Target, a helix-turn-helix DNA binding domain protein from unclassified Caudoviricetes: MPWETIPGLTGTANALYTENQSLLEWMEENVDIASDEEIQQVIDMLIRVGKKIDALDNSGLRLSLK

Starting design, an 87-residue minibinder: DEEEEEIILFLYFRRLDFIIRLLKRRRKKGKKDDDDSFDELKNYLIKIAVRIEELFDENDNSYIQSSAKKRVRDAYEFIQEIDDDDD

A model of the two together, with the target as the first chain:
């Protein structure tokens, strides 16, 4: 499973970006042919990464659409 | 730091599109009655859409503002379609 080779969910926003990109690349290639179990694992991983992203957002990062 | 903020914003945009794609696939395969992961993804989609909406500038028609507004609109429309399909 490609997400099994992804570095841990520690570190900076750049590390989270890399992990998210690996999930997206796997999905682009596999979502139509993947098993339900593989899709569930990706969903679980996406939610876990999302909680880390939310934590960084809540830590005082100032986002803007400029 | 500004670079981290841009990375987080782009992650939200891409995850919004990505979550919609996953939810569409799960719908096509027939969701189970107790599909907590589907509901959790739907709730996360709403959260992302609301967060991006907090960044709107109604007087700004730049490409990034227009793209954000379109993405949020599409997400809410999709959520409504899901809710309408619930039996």
């Amino acid at each position: 499973m490609p997400w099994e080779t992804i570095p841990g969910l520690t570190g900076t926003a750049n590390a989270l970006y890399t992990e998210n990109q690996s999930l997206l690349e796997w999905m682009e290639e596999n979502v139509d042919i993947a098993s339900d179990e593989e899709i569930q694992q990706v969903i679980d991983m996406l939610i876990r990464v999302g909680k880390k992203i939310d934590a960084l957002d809540n830590s005082g990062l100032r986002l803007s659409l400029k | 730091d500004e670079e981290e903020e841009e990375i987080i914003l782009f992650l939200y945009f891409r995850r919004l599109d990505f979550i919609i794609r996953l939810l569409k696939r799960r719908r096509k395969k027939g969701k189970k009655d107790d599909d907590d992961s589907f509901d959790e993804l739907k709730n996360y989609l709403i959260k992302i859409a609301v967060r991006i909406e907090e960044l709107f500038d109604e007087n700004d028609n730049s490409y990034i503002q227009s793209s954000a507004k379109k993405r949020v609109r599409d997400a809410y429309e999709f959520i409504q379609e899901i809710d309408d399909d619930d039996d």

The site is a helical surface with a hydrophobic middle, including target Leu24, Met27, Ile43, Leu46 and Ile53. Target Asn20 offers a polar side chain beside this patch, with Asp36 toward one end and Asp54 and Asp57 toward the other. Binder helix 1 lies along the site, flanked by helix 2, while helix 3 initially meets the target's C-terminal tail. All structures and binding effects here come from computation, not measurement.

## Mutant 1: F18M

With F18M, predicted target binding is enhanced. In the middle of binder helix 1, Phe18 rests against target Leu24, Met27 and Leu46. Methionine keeps these partners and adds target Asn20 and Leu23, suggesting that a flexible chain fits here better than a rigid ring. The pose also shifts and new contacts form with the target's tail, so the benefit may not be wholly local. F18M is carried forward.

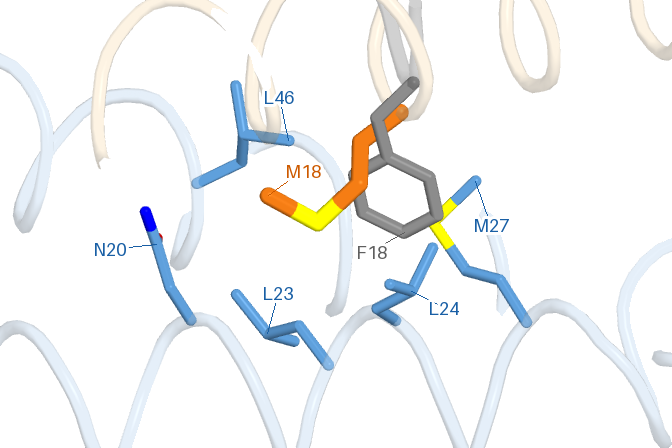
F18M, with the old side chain gray, the new one orange, and target Asn20, Leu23, Leu24, Met27 and Leu46 blue. Only one of the repeated predictions is pictured each time, with dashes for its possible hydrogen bonds; the text follows the consensus of the predictions, so the two can differ.

## Mutant 2: E4M+R15Q

Relative to the running best, E4M+R15Q strengthens the predicted association. Early in helix 1, binder Glu4 only grazes the target's tail, whereas Met4 finds a hydrophobic partner in target Leu56. Binder Gln15 gives up arginine's contact with target Val49 and its hydrogen bond to the Leu46 backbone, but still bonds to Asn20 and touches Leu46 and Ile53. Removing a charge from these nonpolar surroundings may help, though neither edit is isolated. Both are kept.

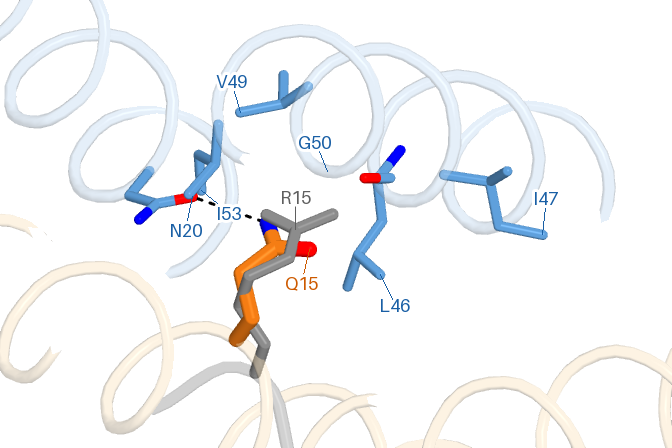
R15Q among target Asn20, Leu46, Val49 and Ile53.

## Mutant 3: Q15E+R21F

The Q15E+R21F variant is predicted to bind about as well as the running best. Binder Glu15 retains the hydrogen bond to target Asn20 and also reaches Gly50. Further along helix 1, Phe21 trades arginine's salt bridge with target Glu28 for nonpolar contact with Val31. Gains and losses may cancel, and neither edit is kept.

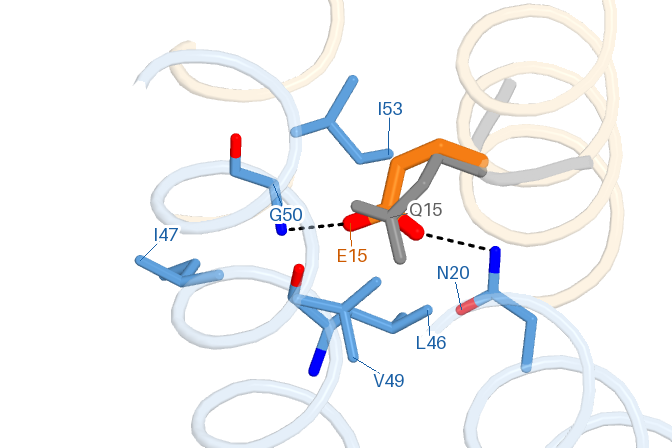
Q15E beside target Asn20, Leu46, Gly50 and Ile53.

## Mutant 4: I8V+F10L+R51W

With I8V+F10L+R51W, computed binding is diminished. On helix 1, the shorter Val8 loses target Leu56, and Leu10 keeps none of phenylalanine's contacts with target Pro2, Trp3 and Tyr17. On helix 2, Trp51 touches target Asp54 but cannot replace arginine's salt bridge to Asp57. Binder Tyr12 also loses its hydrogen bonds to those aspartates. Any of these losses could matter, and the edits are dropped.

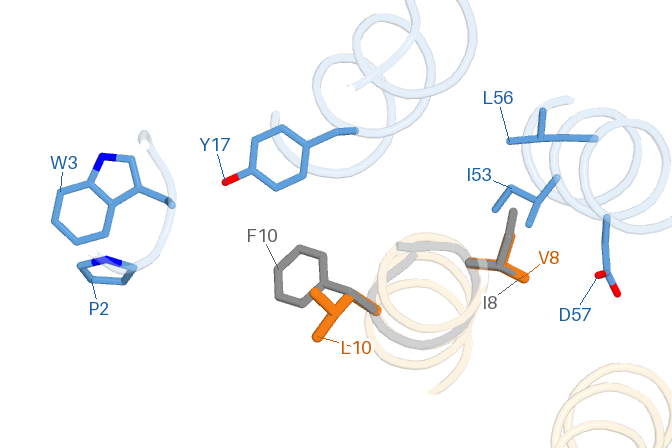
I8V and F10L with target Pro2, Trp3, Tyr17, Leu56 and Asp57.

## Mutant 5: M18T+S37N

Against the running best, M18T+S37N weakens the modelled association. Binder Thr18 hydrogen-bonds to target Asn20 but no longer reaches Leu23 or Met27. On helix 2, Asn37 keeps serine's bond to target Gln40 and adds contact with Ile43. The likelier cost is placing short, polar threonine against a hydrophobic patch, although the pair cannot be separated. Neither edit is retained.

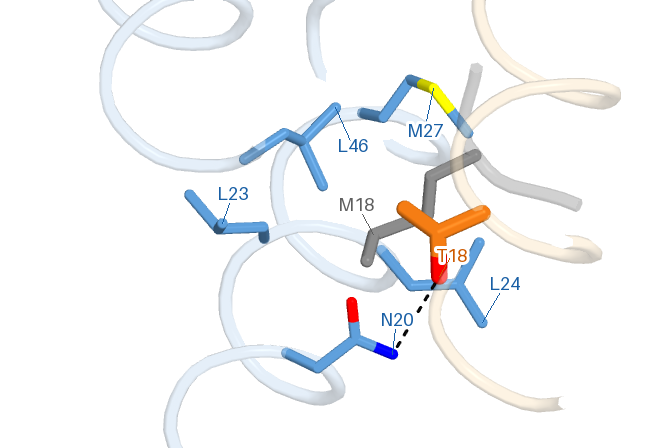
M18T facing target Asn20, Leu23, Leu24, Met27 and Leu46.

## Mutant 6: E3D+L22I+K28Y

The E3D+L22I+K28Y variant is expected to bind about equally well. All three edits lie on helix 1. Binder Asp3 touches target Ile6 as glutamate does, and binder Ile22 stays against target Met27 while exchanging Ile39 for Ile43. Binder Lys28 only brushes target Asp32, and tyrosine there finds no lasting partner. These modest exchanges fit the outcome, and the running best stands.

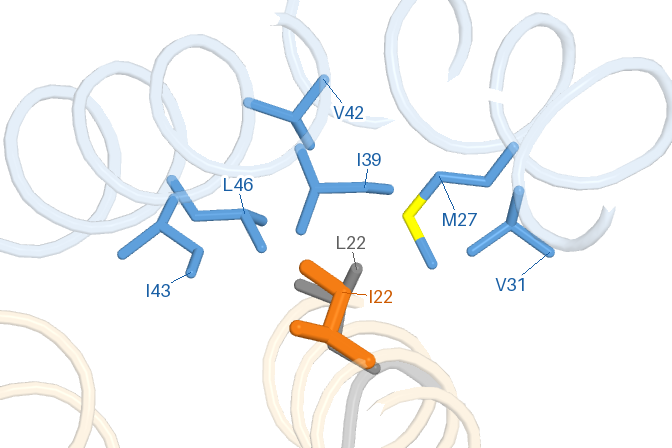
L22I near target Met27, Ile39 and Ile43.

## Mutant 7: M4W+L22V

With M4W+L22V, predicted binding is preserved. The larger binder Trp4 reaches target Leu9 as well as Leu56. Binder Val22 keeps target Met27 and meets Ile43 and Leu46 in place of Ile39. Elsewhere, binder Arg25 loses its salt bridge to target Asp36, perhaps offsetting the added hydrophobic contact. The edits are not carried forward.

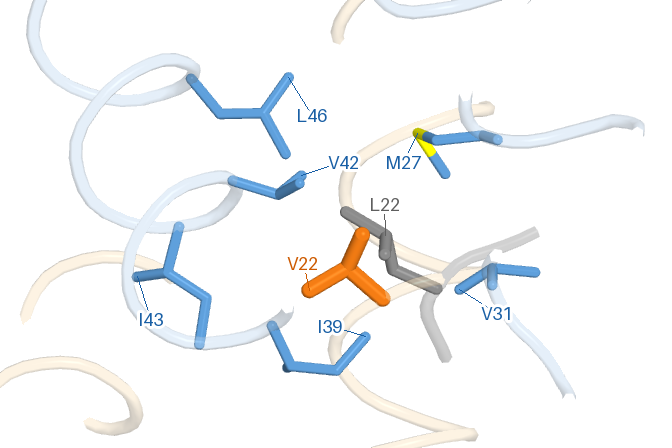
L22V near target Met27, Ile39, Ile43 and Leu46.

## Mutant 8: F10M+R14Y

Relative to the running best, F10M+R14Y leaves the computed association essentially unchanged. On helix 1, Met10 holds on to target Trp3 and Tyr17 and swaps Pro2 for Ile6. Binder Tyr14 lies against target Trp3 and Leu24, whereas arginine touches Asn20. The new side chains seem to rearrange contacts without a net benefit, and neither is kept.

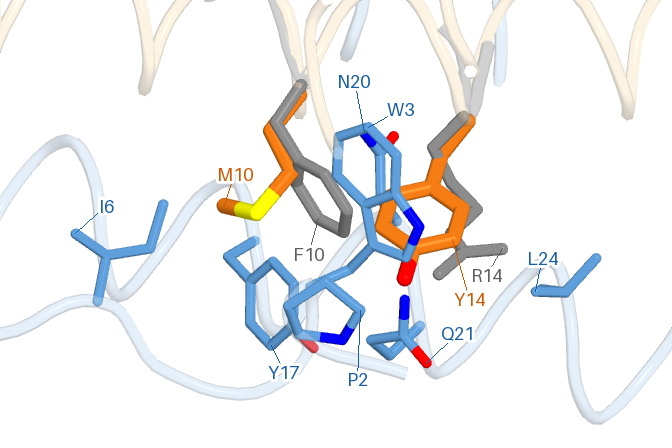
R14Y and F10M with target Pro2, Trp3, Ile6, Tyr17, Asn20 and Leu24.

## Mutant 9: E40D

The E40D variant binds about as well in the prediction. On helix 2, Glu40 leans against target Ile47, while aspartate, with the same charge but one carbon fewer, makes no consistent contact. That interaction appears dispensable, or a new salt bridge from binder Lys32 to target Asp36 compensates. The running best keeps Glu40.

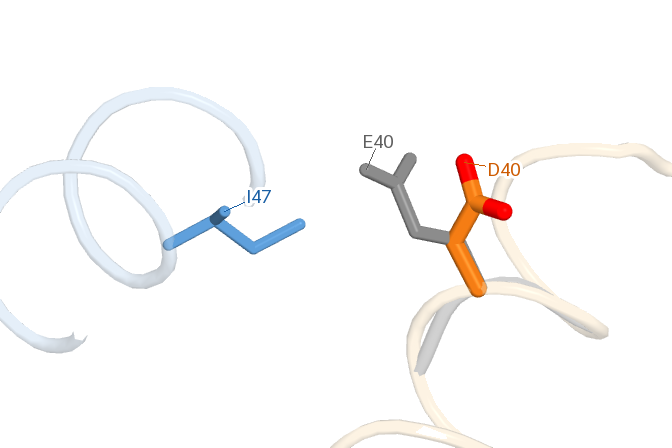
E40D beside target Ile47.

## Mutant 10: D1S+L11M

With D1S+L11M, modelled binding is enhanced. At the binder's N terminus, Asp1 has no stable partner, and serine only skims target Leu61 and Ser64. On helix 1, Met11 has the same partners as leucine: target Leu16, Tyr17 and Ile53, plus Asn20 through a backbone hydrogen bond. Elsewhere some contacts disappear and like charges draw closer, so the contacts do not explain the improvement. Both edits join the running best.

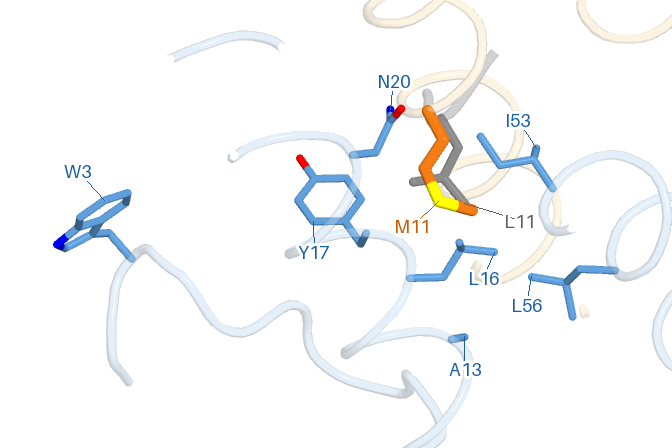
L11M among target Leu16, Tyr17, Asn20 and Ile53.

## Mutant 11: Y12H+M18V+R25I

Compared with the running best, Y12H+M18V+R25I greatly weakens the predicted association. Binder His12 still bonds to target Asp57 but loses Ile53, and binder Val18 falls short of target Leu23. Binder Ile25 retains only target Val31, giving up arginine's salt bridge to Asp36, its contact with Ile39 and its hydrogen bonds to the Val31 and Ala34 backbone. Trimming three sites along helix 1 at once plausibly accounts for the large drop, though each edit's share is unknown. All are discarded.

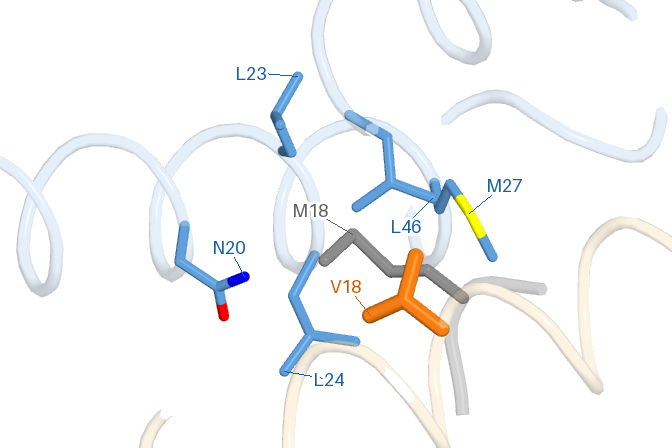
M18V facing target Leu23, Leu24, Met27 and Leu46.

## Mutant 12: R14Q+L41F

The R14Q+L41F variant is predicted to bind worse. Binder Gln14 keeps the hydrogen bond to target Gln21 and adds Asn20, but loses arginine's contact with Leu24. On helix 2, Phe41 extends beyond target Ile43 to Leu46 and Ile47. The contacts alone offer no clear explanation, although the ring may crowd the interface. Neither edit is kept.

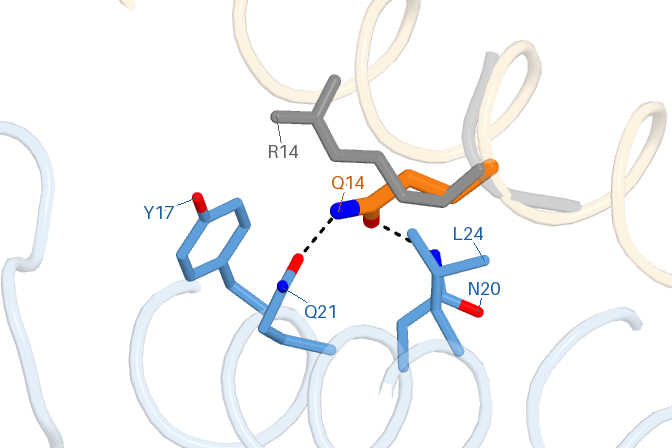
R14Q with target Tyr17, Asn20, Gln21 and Leu24.

## Mutant 13: L22F

With L22F, expected binding is diminished. Binder Phe22 keeps target Ile39 and Ile43 but leaves Met27 for Val31. Earlier in helix 1, binder Ile8 loses target Leu56, and binder Met11 loses target Leu16. Since isoleucine and valine are tolerated here in earlier combinations, the ring may be too bulky to let the helix sit as before. The binder keeps Leu22.

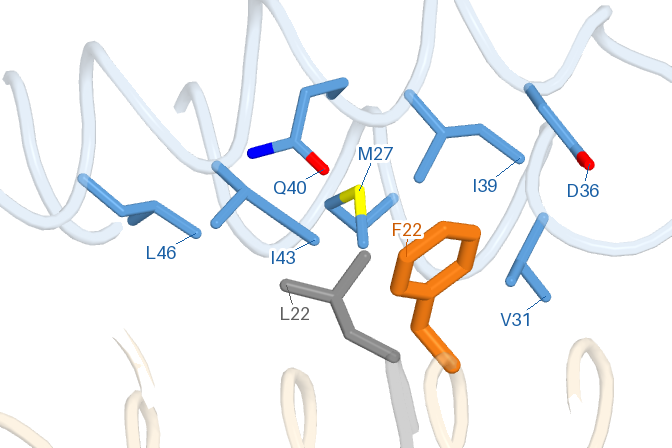
L22F among target Met27, Val31, Ile39 and Ile43.

## Mutant 14: M4L

Relative to the running best, M4L does not appreciably alter the modelled association. Binder Met4 now touches target Ala13, Leu56 and Leu61, while leucine meets Leu9 and Leu56. Together with the tryptophan variant, this suggests a position that accepts several hydrophobic shapes. Methionine stays.

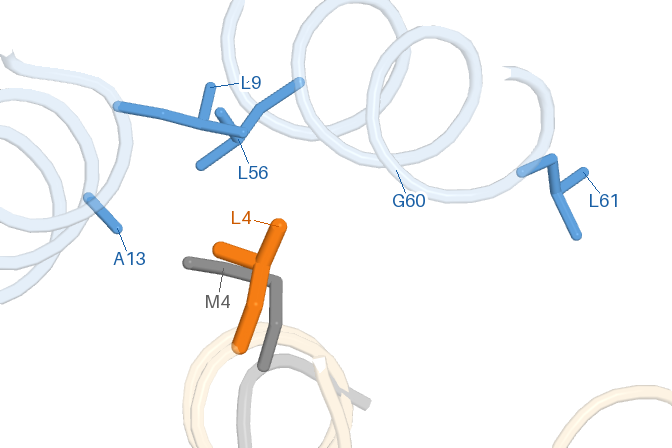
M4L near target Leu9, Ala13, Leu56 and Leu61.

## Mutant 15: I7L+S37N+Y44R

The I7L+S37N+Y44R variant is computed to bind better. On helix 1, Leu7 meets target Ala13 and Tyr17 in place of isoleucine's partners, Ile6 and Leu9. On helix 2, Asn37 again keeps target Gln40 and adds Ile43. Binder Arg44 preserves tyrosine's hydrogen bond to the target Gly50 backbone and adds a salt bridge to Asp54. A positive charge suits this acidic end of the site, but no edit can be credited alone, and S37N also appears in an earlier mutant with weaker predicted binding. All three are carried forward.

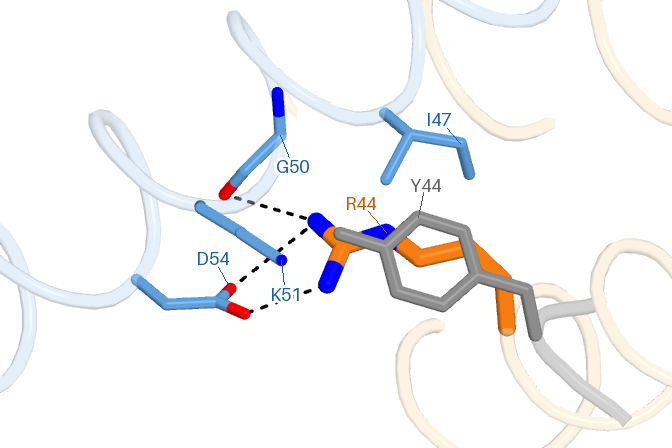
Y44R beside target Ile47, Gly50, Lys51 and Asp54.

## Mutant 16: R21H+R25K

With R21H+R25K, predicted binding is diminished. Binder His21 touches target Met27 and Val31 instead of Glu28. Binder Lys25 keeps its charge and the bond to the target Val31 backbone, but loses the Ala34 hydrogen bond and the Asp36 salt bridge. Arginine's broad guanidinium group probably spans these partners better than lysine's amine. The histidine may also contribute, as may binder Arg14 losing its bonds to target Tyr17 and Gln21. Both edits are dropped.

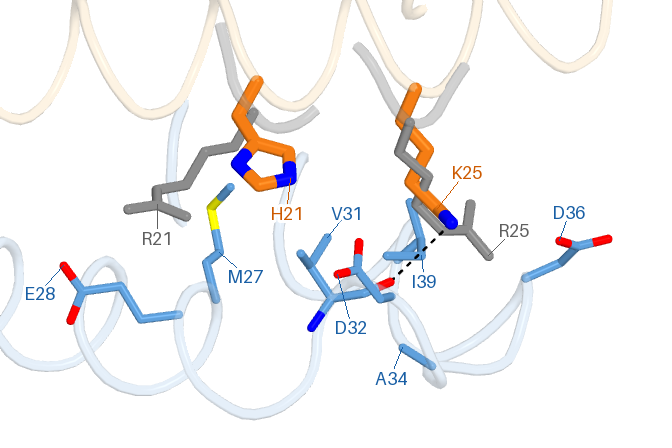
R25K and R21H with target Met27, Glu28, Val31, Ala34, Asp36 and Ile39.

## The resulting design

The overall best is mutant 15, which carries D1S+E4M+I7L+L11M+R15Q+F18M+S37N+Y44R. It is predicted to bind far better than the starting design, and its interface is modelled with confidence.

Final sequence: SEEMEELILFMYFRQLDMIIRLLKRRRKKGKKDDDDNFDELKNRLIKIAVRIEELFDENDNSYIQSSAKKRVRDAYEFIQEIDDDDD

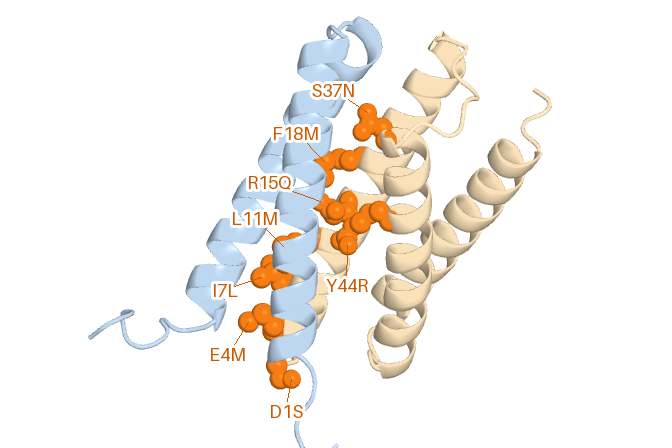
The final complex, with the target pale blue, the binder pale orange and side chains that differ from the start as orange spheres.

## What this target wants

The predictions favor a hydrophobic stripe along binder helix 1, formed by Met4, Leu7, Ile8, Met11, Met18, Ile19 and Leu22. Single edits support flexible methionine at 18 and leucine at 22, each over phenylalanine. Position 22 also appears to tolerate other compact aliphatic side chains, and position 4 accepts hydrophobic groups of varied size. Beside the stripe, binder Arg14 and Gln15 supply hydrogen bonds to target Tyr17, Asn20 and Gln21.

At the site's acidic ends, the favored design uses long, positive side chains. Binder Arg25 engages target Asp36 and the nearby backbone. Binder Arg44, Lys47 and Arg51 on helix 2 pair with target Asp54 and Asp57, helped by hydrogen bonds from binder Tyr12.

Beyond phenylalanine at binder positions 18 and 22, the predictions caution against short branched residues at 18, replacing Arg25 or Arg51, and trimming Ile8 or Tyr12, though these warnings rest on combined edits. Extra bulk is not reliably rewarded, even when it adds contacts.